# A minibinder on the surface of ribonuclease VapC

The surface that this binder covered on Streptomyces ribonuclease VapC was built from helices and their connecting loops, with aromatic and aliphatic side chains lying among charged and polar ones. Every structure and every effect on binding described here was predicted by computation, and none was measured.

Target sequence: MKRHLFAVADTSVLLAVYNRKDHHHETSVHALSLVDRIVVSPMVLAELDYHLTRKISGRAAADALASMRAWAGTNRLTLASVGWPLLAEAERLMRRYADQDAIGITDAVNAALAWTLPQPVVLALDHHYRDVIAPRTATEQPLQVLPAPDRSR

Starting binder sequence: DKREEIEAELEKVREEARKKFADPKNARAARIAEELYEALMNSPDDETDDFEFDFPFLLAFLIEP

A model of the two together, with the target as the first chain:
Amino acid sequence: MKRHLFAVADTSVLLAVYNRKDHHHETSVHALSLVDRIVVSPMVLAELDYHLTRKISGRAAADALASMRAWAGTNRLTLASVGWPLLAEAERLMRRYADQDAIGITDAVNAALAWTLPQPVVLALDHHYRDVIAPRTATEQPLQVLPAPDRSR
Amino acid sequence: DKREEIEAELEKVREEARKKFADPKNARAARIAEELYEALMNSPDDETDDFEFDFPFLLAFLIEP
Repeated sequence: MKRHLFAVADTSVLLAVYNRKDHHHETSVHALSLVDRIVVSPMVLAELDYHLTRKISGRAAADALASMRAWAGTNRLTLASVGWPLLAEAERLMRRYADQDAIGITDAVNAALAWTLPQPVVLALDHHYRDVIAPRTATEQPLQVLPAPDRSR
Repeated sequence: DKREEIEAELEKVREEARKKFADPKNARAARIAEELYEALMNSPDDETDDFEFDFPFLLAFLIEP
């Protein structure tokens, strides 16, 4: 399996990583294991907090954050800076798809972050990164999404 | 089968992490792992029918590959 230096981690993959009982747990943990350092936006942190607090407990959300802080302490995670230049790119992406298969700000920020990496790798379970979001220019690489889909027909 | 291949690769990841935590060069990662372990073990049981942390992986990911 090919290794990657960096990948942007979406909320969907991280939720699966934090829950051993998640249907996608094993494949999501495997995807993380192929990456030297995951890049996480503050929006992804907020979404993790929302879902873990609501579905499990505020303590589970705090524990996941402590885990992520520990990963940052060993250089396995970078908390992304999200400023207005990046948000302008995210806005353009949101407008591009607004009339058909709209994407949210978190997905748009993740895509824009991924395109700042040496390879535009995203860890996500959502089909939008693979099937909807296209490169911004003719020479830009498409997003590389892990893990691979479970079902192919 | 891809599932069997993924499981084998994850077991390799866990085994390599165990070896690296014993290496003195990784003392900082080991200290961080102990701190995380204590924080998580002091949490009341978060386990439910639908939720459980994968503690071995959370620790294994601390170590650089």

The 65-residue binder had three helices, with a long loop between the second and third. Its second helix lay against target Ala70 and Thr74, its loop ran past target Asp63 and the segment from Tyr18 to Lys21, and its third helix met target Val29, Leu32 and Trp71. Each candidate was made from the current lead, initially the starting design, and compared with it.

## The first two helices and the long loop

V13T on the binder left predicted binding about level with the current lead, and was not kept. Neither valine nor threonine at this first-helix position made steady contact with the target, and the contacts that shifted elsewhere had no evident net effect.

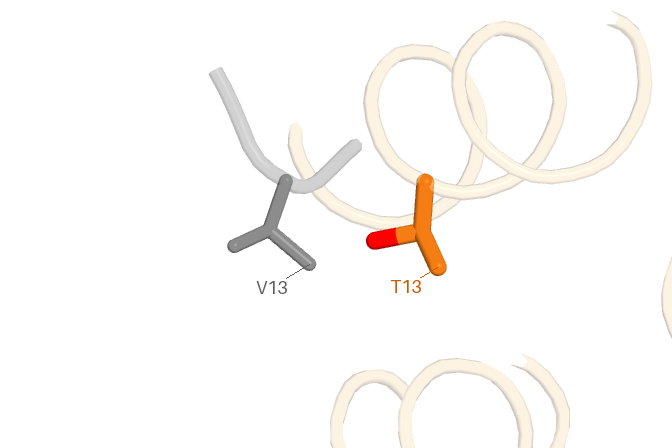
V13T, with no target residue near enough to draw; close-ups show old side chains in gray, new ones in orange and target residues in blue. Only one of the repeated predictions is pictured each time, with dashes for its possible hydrogen bonds; a bond that most other predictions lack is treated as absent in the text.

With D50W and E52F, the binder's modelled hold loosened greatly. Both original loop residues had made backbone hydrogen bonds to target Asn19, and both bonds disappeared. Binder Trp50 only grazed target Arg20, although Phe52 lay against target Asn19, Lys21 and Ile56. The bulky rings may have disturbed the loop's fit, but their effects could not be separated.

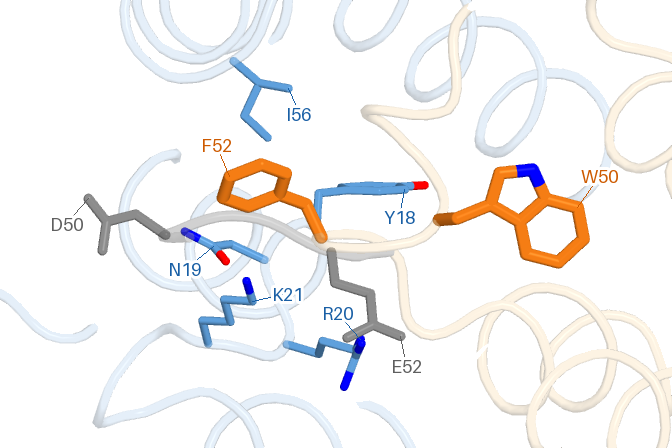
D50W and E52F beside target Asn19, Arg20, Lys21 and Ile56.

For A29K, binding was expected to rise, and this candidate became the current lead. On the second helix, alanine had scarcely reached target Thr74, whereas lysine rested against it, probably helped by its longer aliphatic chain. Elsewhere, binder Glu9 gained a salt bridge with target Arg20.

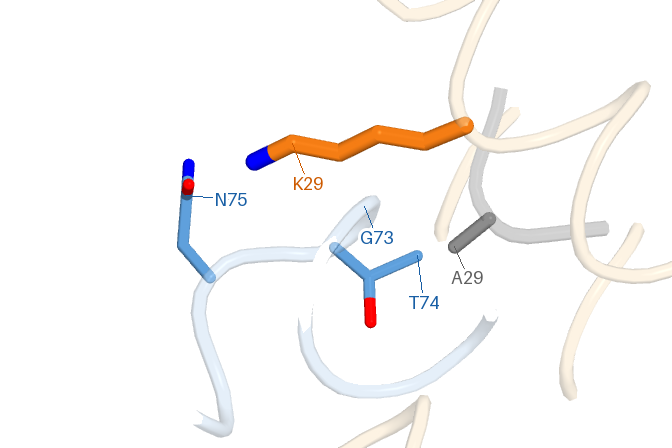
A29K beside target Gly73, Thr74 and Asn75.

## The third helix and the loop leading into it

E9D with L58R sharply weakened predicted binding. In the first helix, Glu9 had paired with target Arg20; in the third, Leu58 had nestled against target Tyr18, Ser67 and Trp71. The candidate could not be placed reliably on the target. A charge in that largely aromatic site was a plausible cause, though the shortened acid may have contributed.

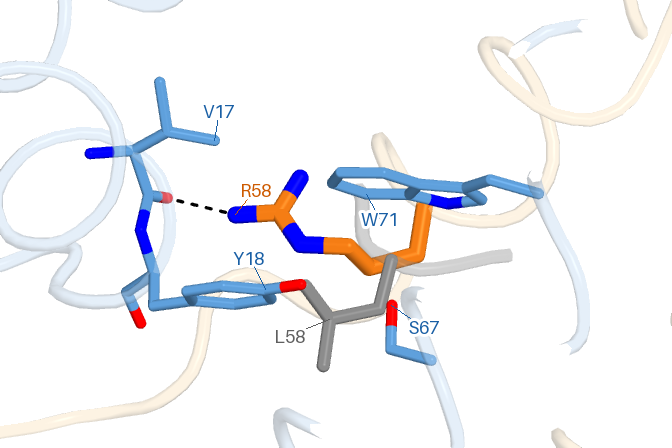
L58R among target Val17, Tyr18, Ser67 and Trp71.

The computed outlook for F57S was unfavorable. This third-helix phenylalanine had covered target Val17, Val29 and Leu32, while serine merely brushed His25 and Val29. A small polar side chain apparently could not replace the ring on this hydrophobic patch.

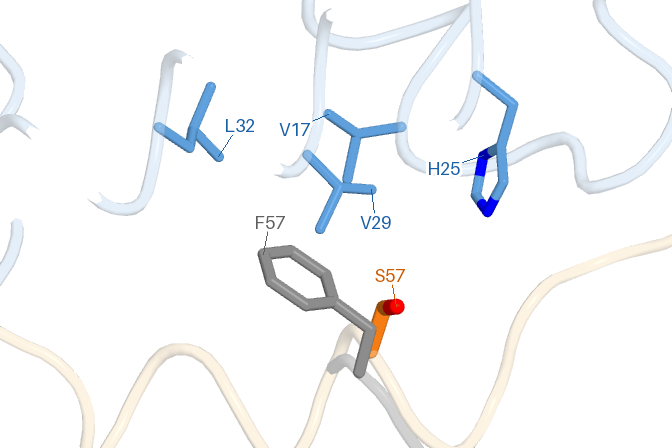
F57S facing target Val17, His25, Val29 and Leu32.

D50H and F51D in the binder's loop left predicted binding roughly flat, and the lead stood. Phe51's packing against target Asn19, Leu52 and Ile56 gave way to a backbone hydrogen bond from Asp51 to target Arg20. Position 50 left target Asn19, its new histidine contacting and hydrogen-bonding to target Asp63. The binder shifted on the surface, and the new arrangement may have offset the lost packing.

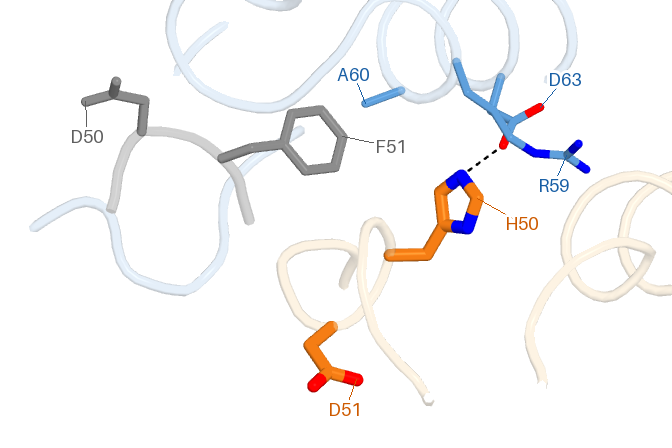
D50H and F51D, with target Arg59, Ala60 and Asp63.

With F53W and F61D, the predicted grip slackened severely, and no dependable bound arrangement emerged. Phe53 in the binder's loop had touched target Tyr18, Asp63 and Ala64, while Phe61 in its third helix had sat among target Leu32, Ile38, Trp71 and Arg76. Crowding at the first site or lost hydrophobic contact at the second could have been responsible.

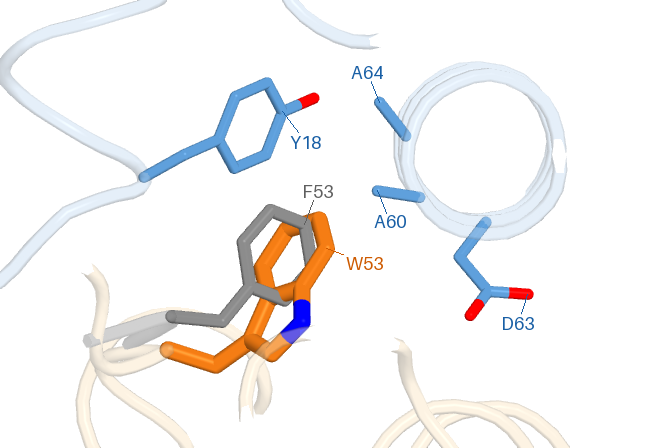
F53W near target Tyr18, Ala60, Asp63 and Ala64.

For L62F, the model expected binding to fall steeply. Like leucine, the third-helix phenylalanine contacted target Ala70, Trp71 and Thr74, and it added a backbone hydrogen bond to Thr74. However, binder Ile32 lost contact with target Thr74, and binder Phe61 with target Ile38. The ring may have displaced its neighbors, though the contacts did not explain so large a loss.

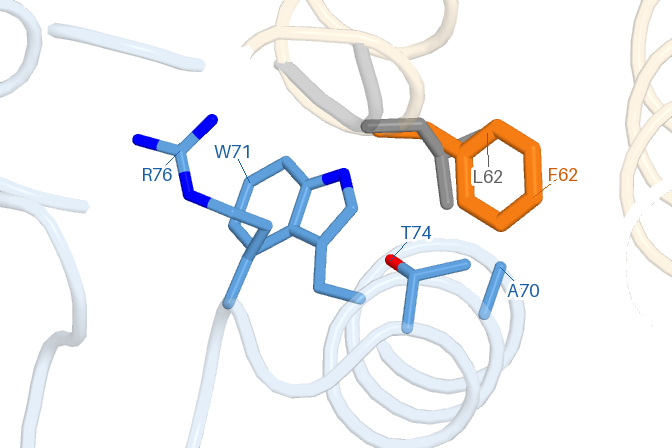
L62F against target Ala70, Trp71, Thr74 and Arg76.

E52D with L58I had essentially no effect on predicted binding, and neither mutation was retained. The shorter loop acid preserved the contacts with target Asn19, Arg20 and Lys21. Binder Ile58 stopped packing against target Ser67 and Trp71, but kept its Tyr18 contact and backbone hydrogen bond to Trp71. Conserving each side chain's character seemed sufficient here.

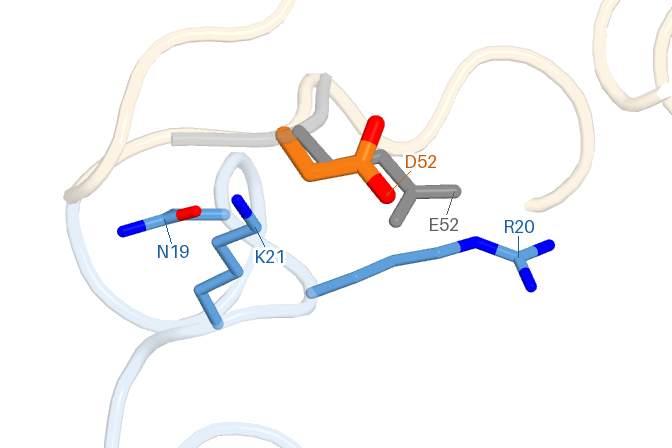
E52D alongside target Asn19, Arg20 and Lys21.

## Around target Asp63 and the helical contacts

The modelled outlook for D46Y was favorable, and it joined A29K in the current lead. The loop aspartate had touched target Ile56, hydrogen-bonded to Ser57 and formed a salt bridge with Arg59. Tyrosine instead spread across target Ile56, Arg59, Ala60 and Asp63, and hydrogen-bonded to Asp63. A broad ring with a polar tip apparently suited this mixed surface better than a charge.

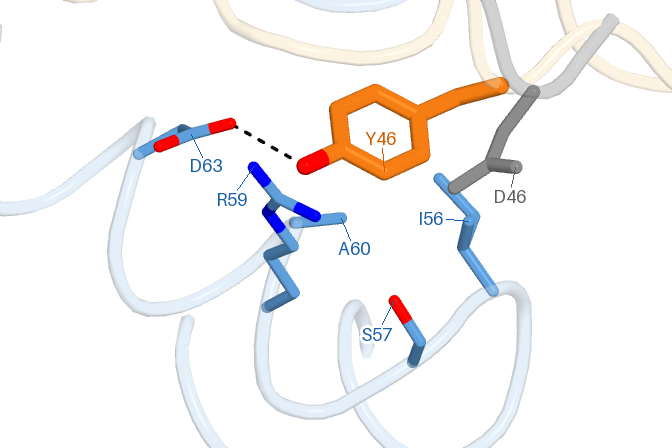
D46Y beside target Ile56, Ser57, Arg59, Ala60 and Asp63.

I32L and F57Q on the binder lowered predicted binding relative to the new lead. On the second helix, Leu32 kept contact with target Gly73 but lost Ala70 and Thr74. Binder Gln57 reached only target Val29, where phenylalanine had also met Val17, Leu32 and Trp71. Both mutations reduced nonpolar contact, so either could have mattered.

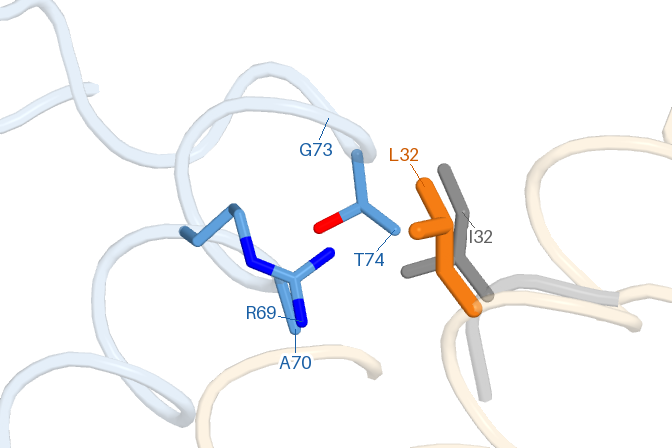
I32L near target Arg69, Ala70, Gly73 and Thr74.

## The target's Arg20 loop and Trp71 patch

With E52L and F61Y, the computed hold became far weaker, and the binder's position was uncertain. Leucine could not reproduce the salt bridge between binder Glu52 and target Arg20. Tyrosine added a hydroxyl to the ring that had occupied the mostly nonpolar site at target Leu32, Ile38 and Trp71. Neither possible penalty was isolated.

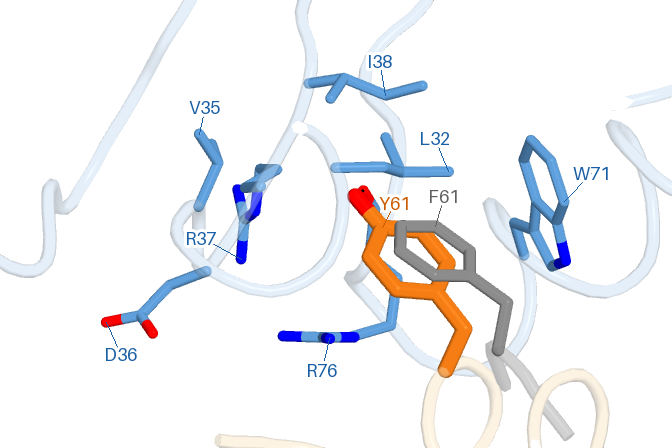
F61Y with target Leu32, Asp36, Ile38, Trp71 and Arg76.

For D54I, binding was predicted to drop sharply, with no trustworthy placement of the binder. The loop aspartate had formed a salt bridge with target Arg20, a hydrogen bond to His25 and a backbone-to-backbone hydrogen bond with Tyr18. Isoleucine's branched hydrocarbon offered neither charge nor side-chain hydrogen bonding, which probably undid this network.

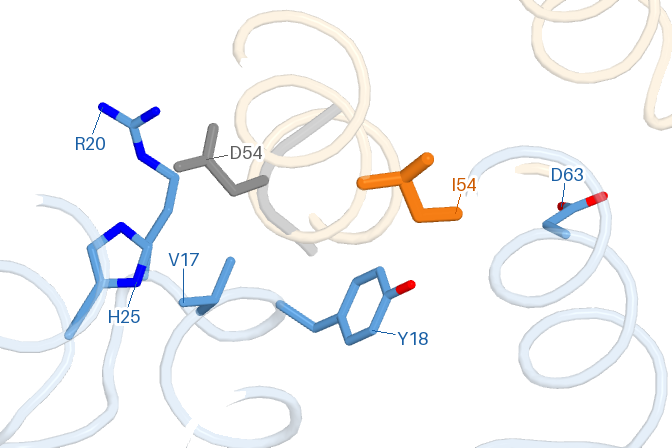
D54I overlaid on the earlier pose, with target Tyr18, Arg20 and His25.

Y46W with F61D weakened modelled binding. Binder Trp46 made no lasting target contact, giving up tyrosine's packing and its bond to target Asp63. Binder Asp61 stayed against target Trp71 and formed a salt bridge with Arg76, but lost Leu32 and Ile38. The new ion pair evidently did not repay the combined losses.

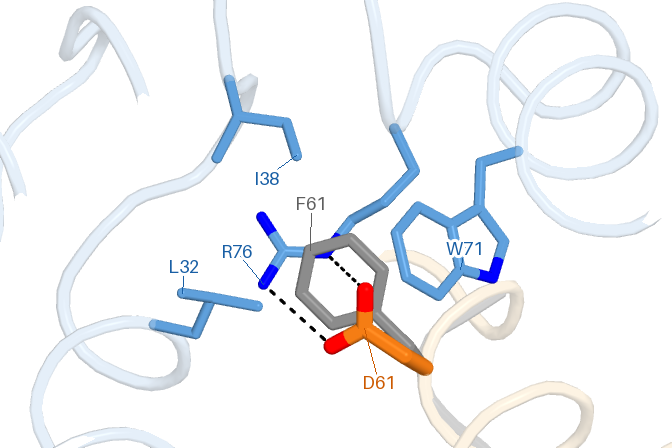
F61D among target Leu32, Ile38, Trp71 and Arg76.

The predicted outlook for D54Q was strongly negative, and the candidate found no reliable pose. Glutamine could still form hydrogen bonds, but was longer than aspartate and uncharged. Together with the isoleucine result, this suggested that the site by target Arg20 and His25 required charge, short reach or both.

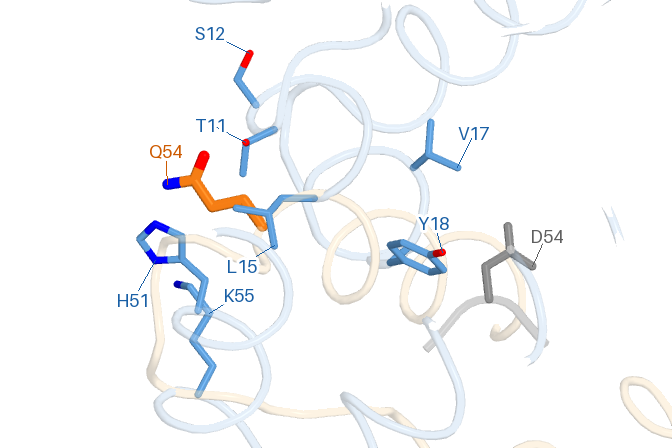
D54Q overlaid on the earlier pose, with target residues including Val17, Tyr18, His51 and Lys55.

F51D on the binder put predicted binding far below the current lead, leaving the bound geometry unresolved. The loop phenylalanine had rested on target Tyr18, Asn19, Leu52 and Ile56, a largely hydrophobic surface presumably ill suited to a carboxylate. The same mutation had been tolerated alongside D50H, before Tyr46 was present, so its cost seemed to depend on the rest of the binder's loop.

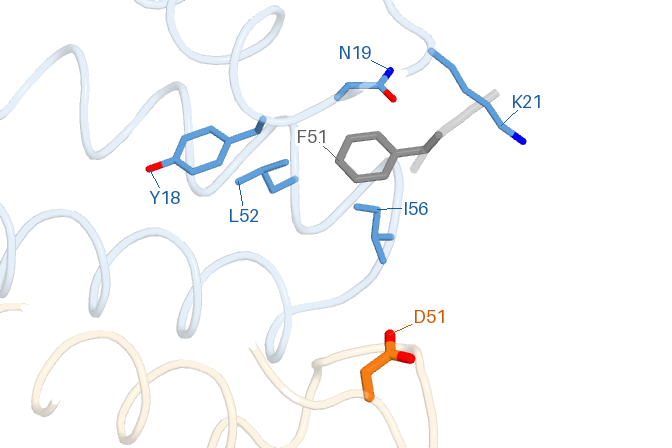
F51D overlaid on the earlier pose, with target Tyr18, Asn19, Leu52 and Ile56.

With Y46L and E52D, the binder's expected hold loosened. Its Leu46 retained target Ile56 and Ala60 but lost Arg59 and Asp63, while its Asp52 kept the backbone bonds but lacked the salt bridge to target Arg20. The earlier tolerance of E52D pointed toward position 46, although that earlier lead had no such bridge at position 52 to lose.

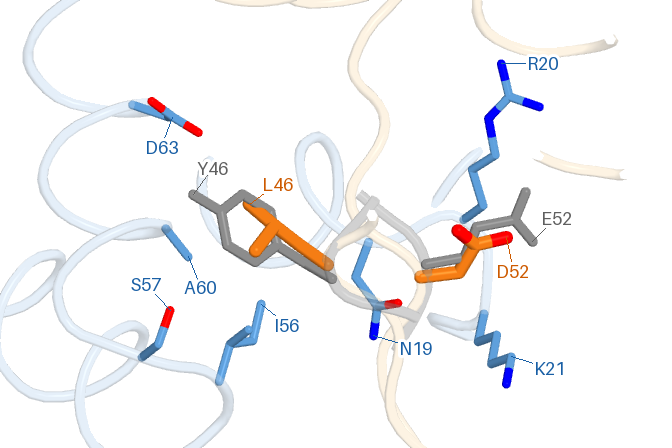
Y46L and E52D with target Asn19, Arg20, Lys21, Ile56, Ala60 and Asp63.

For D1M with L40F, the model expected stronger binding, and both mutations entered the lead. Neither original residue had held a steady target contact in the preceding lead. At the binder's amino terminus, Met1 now lay against target Arg20, while Phe40 on the second helix only skimmed target Asp63 and Ser67. Added nonpolar contact may have helped, but neither mutation could be credited alone.

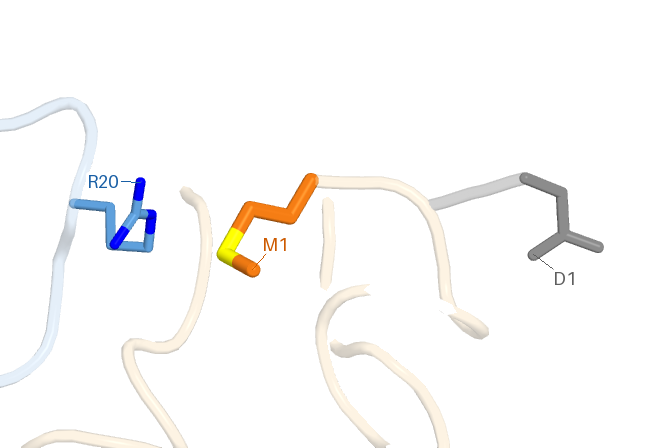
D1M beside target Arg20.

## The interface as a whole

The best design carried D1M, A29K, L40F and D46Y. Its predicted binding was far better than that of the starting design, and its interface was modelled with confidence.

Final binder sequence: MKREEIEAELEKVREEARKKFADPKNARKARIAEELYEAFMNSPDYETDDFEFDFPFLLAFLIEP

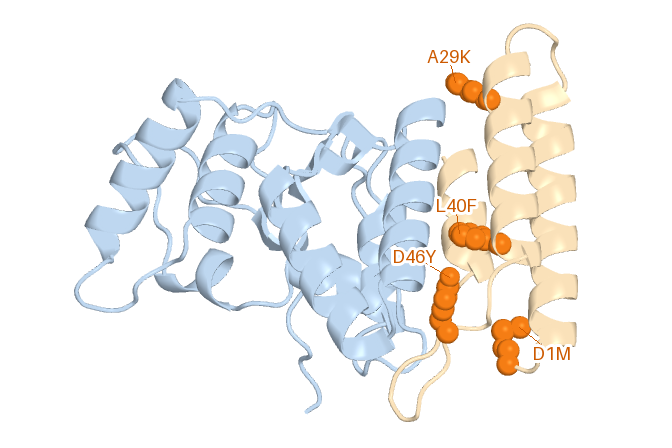
The final complex, with the target pale blue, the binder pale orange and side chains that differ from the start as orange spheres.

The predictions favored a closely fitted hydrophobic face on the binder's third helix: Phe57 over target Val17 and Val29, leucine or perhaps isoleucine at 58 against target Tyr18, Phe61 among target Leu32, Ile38 and Trp71, and Leu62 by target Thr74. In the loop, they favored Tyr46 reaching target Asp63, Phe51 and Phe53 against target Tyr18, an acid at 52, and especially Asp54 by target Arg20 and His25. At the margins, they preferred binder Lys29 to alanine, and Met1 and Phe40 as a pair.

They argued against polar or charged replacements on the third helix's hydrophobic face, against phenylalanine at binder position 62, and against giving up Asp54. Candidates with bulkier aromatics at binder positions 50, 52 or 53, or tryptophan at 46, also fared worse, though that evidence came only from paired mutations.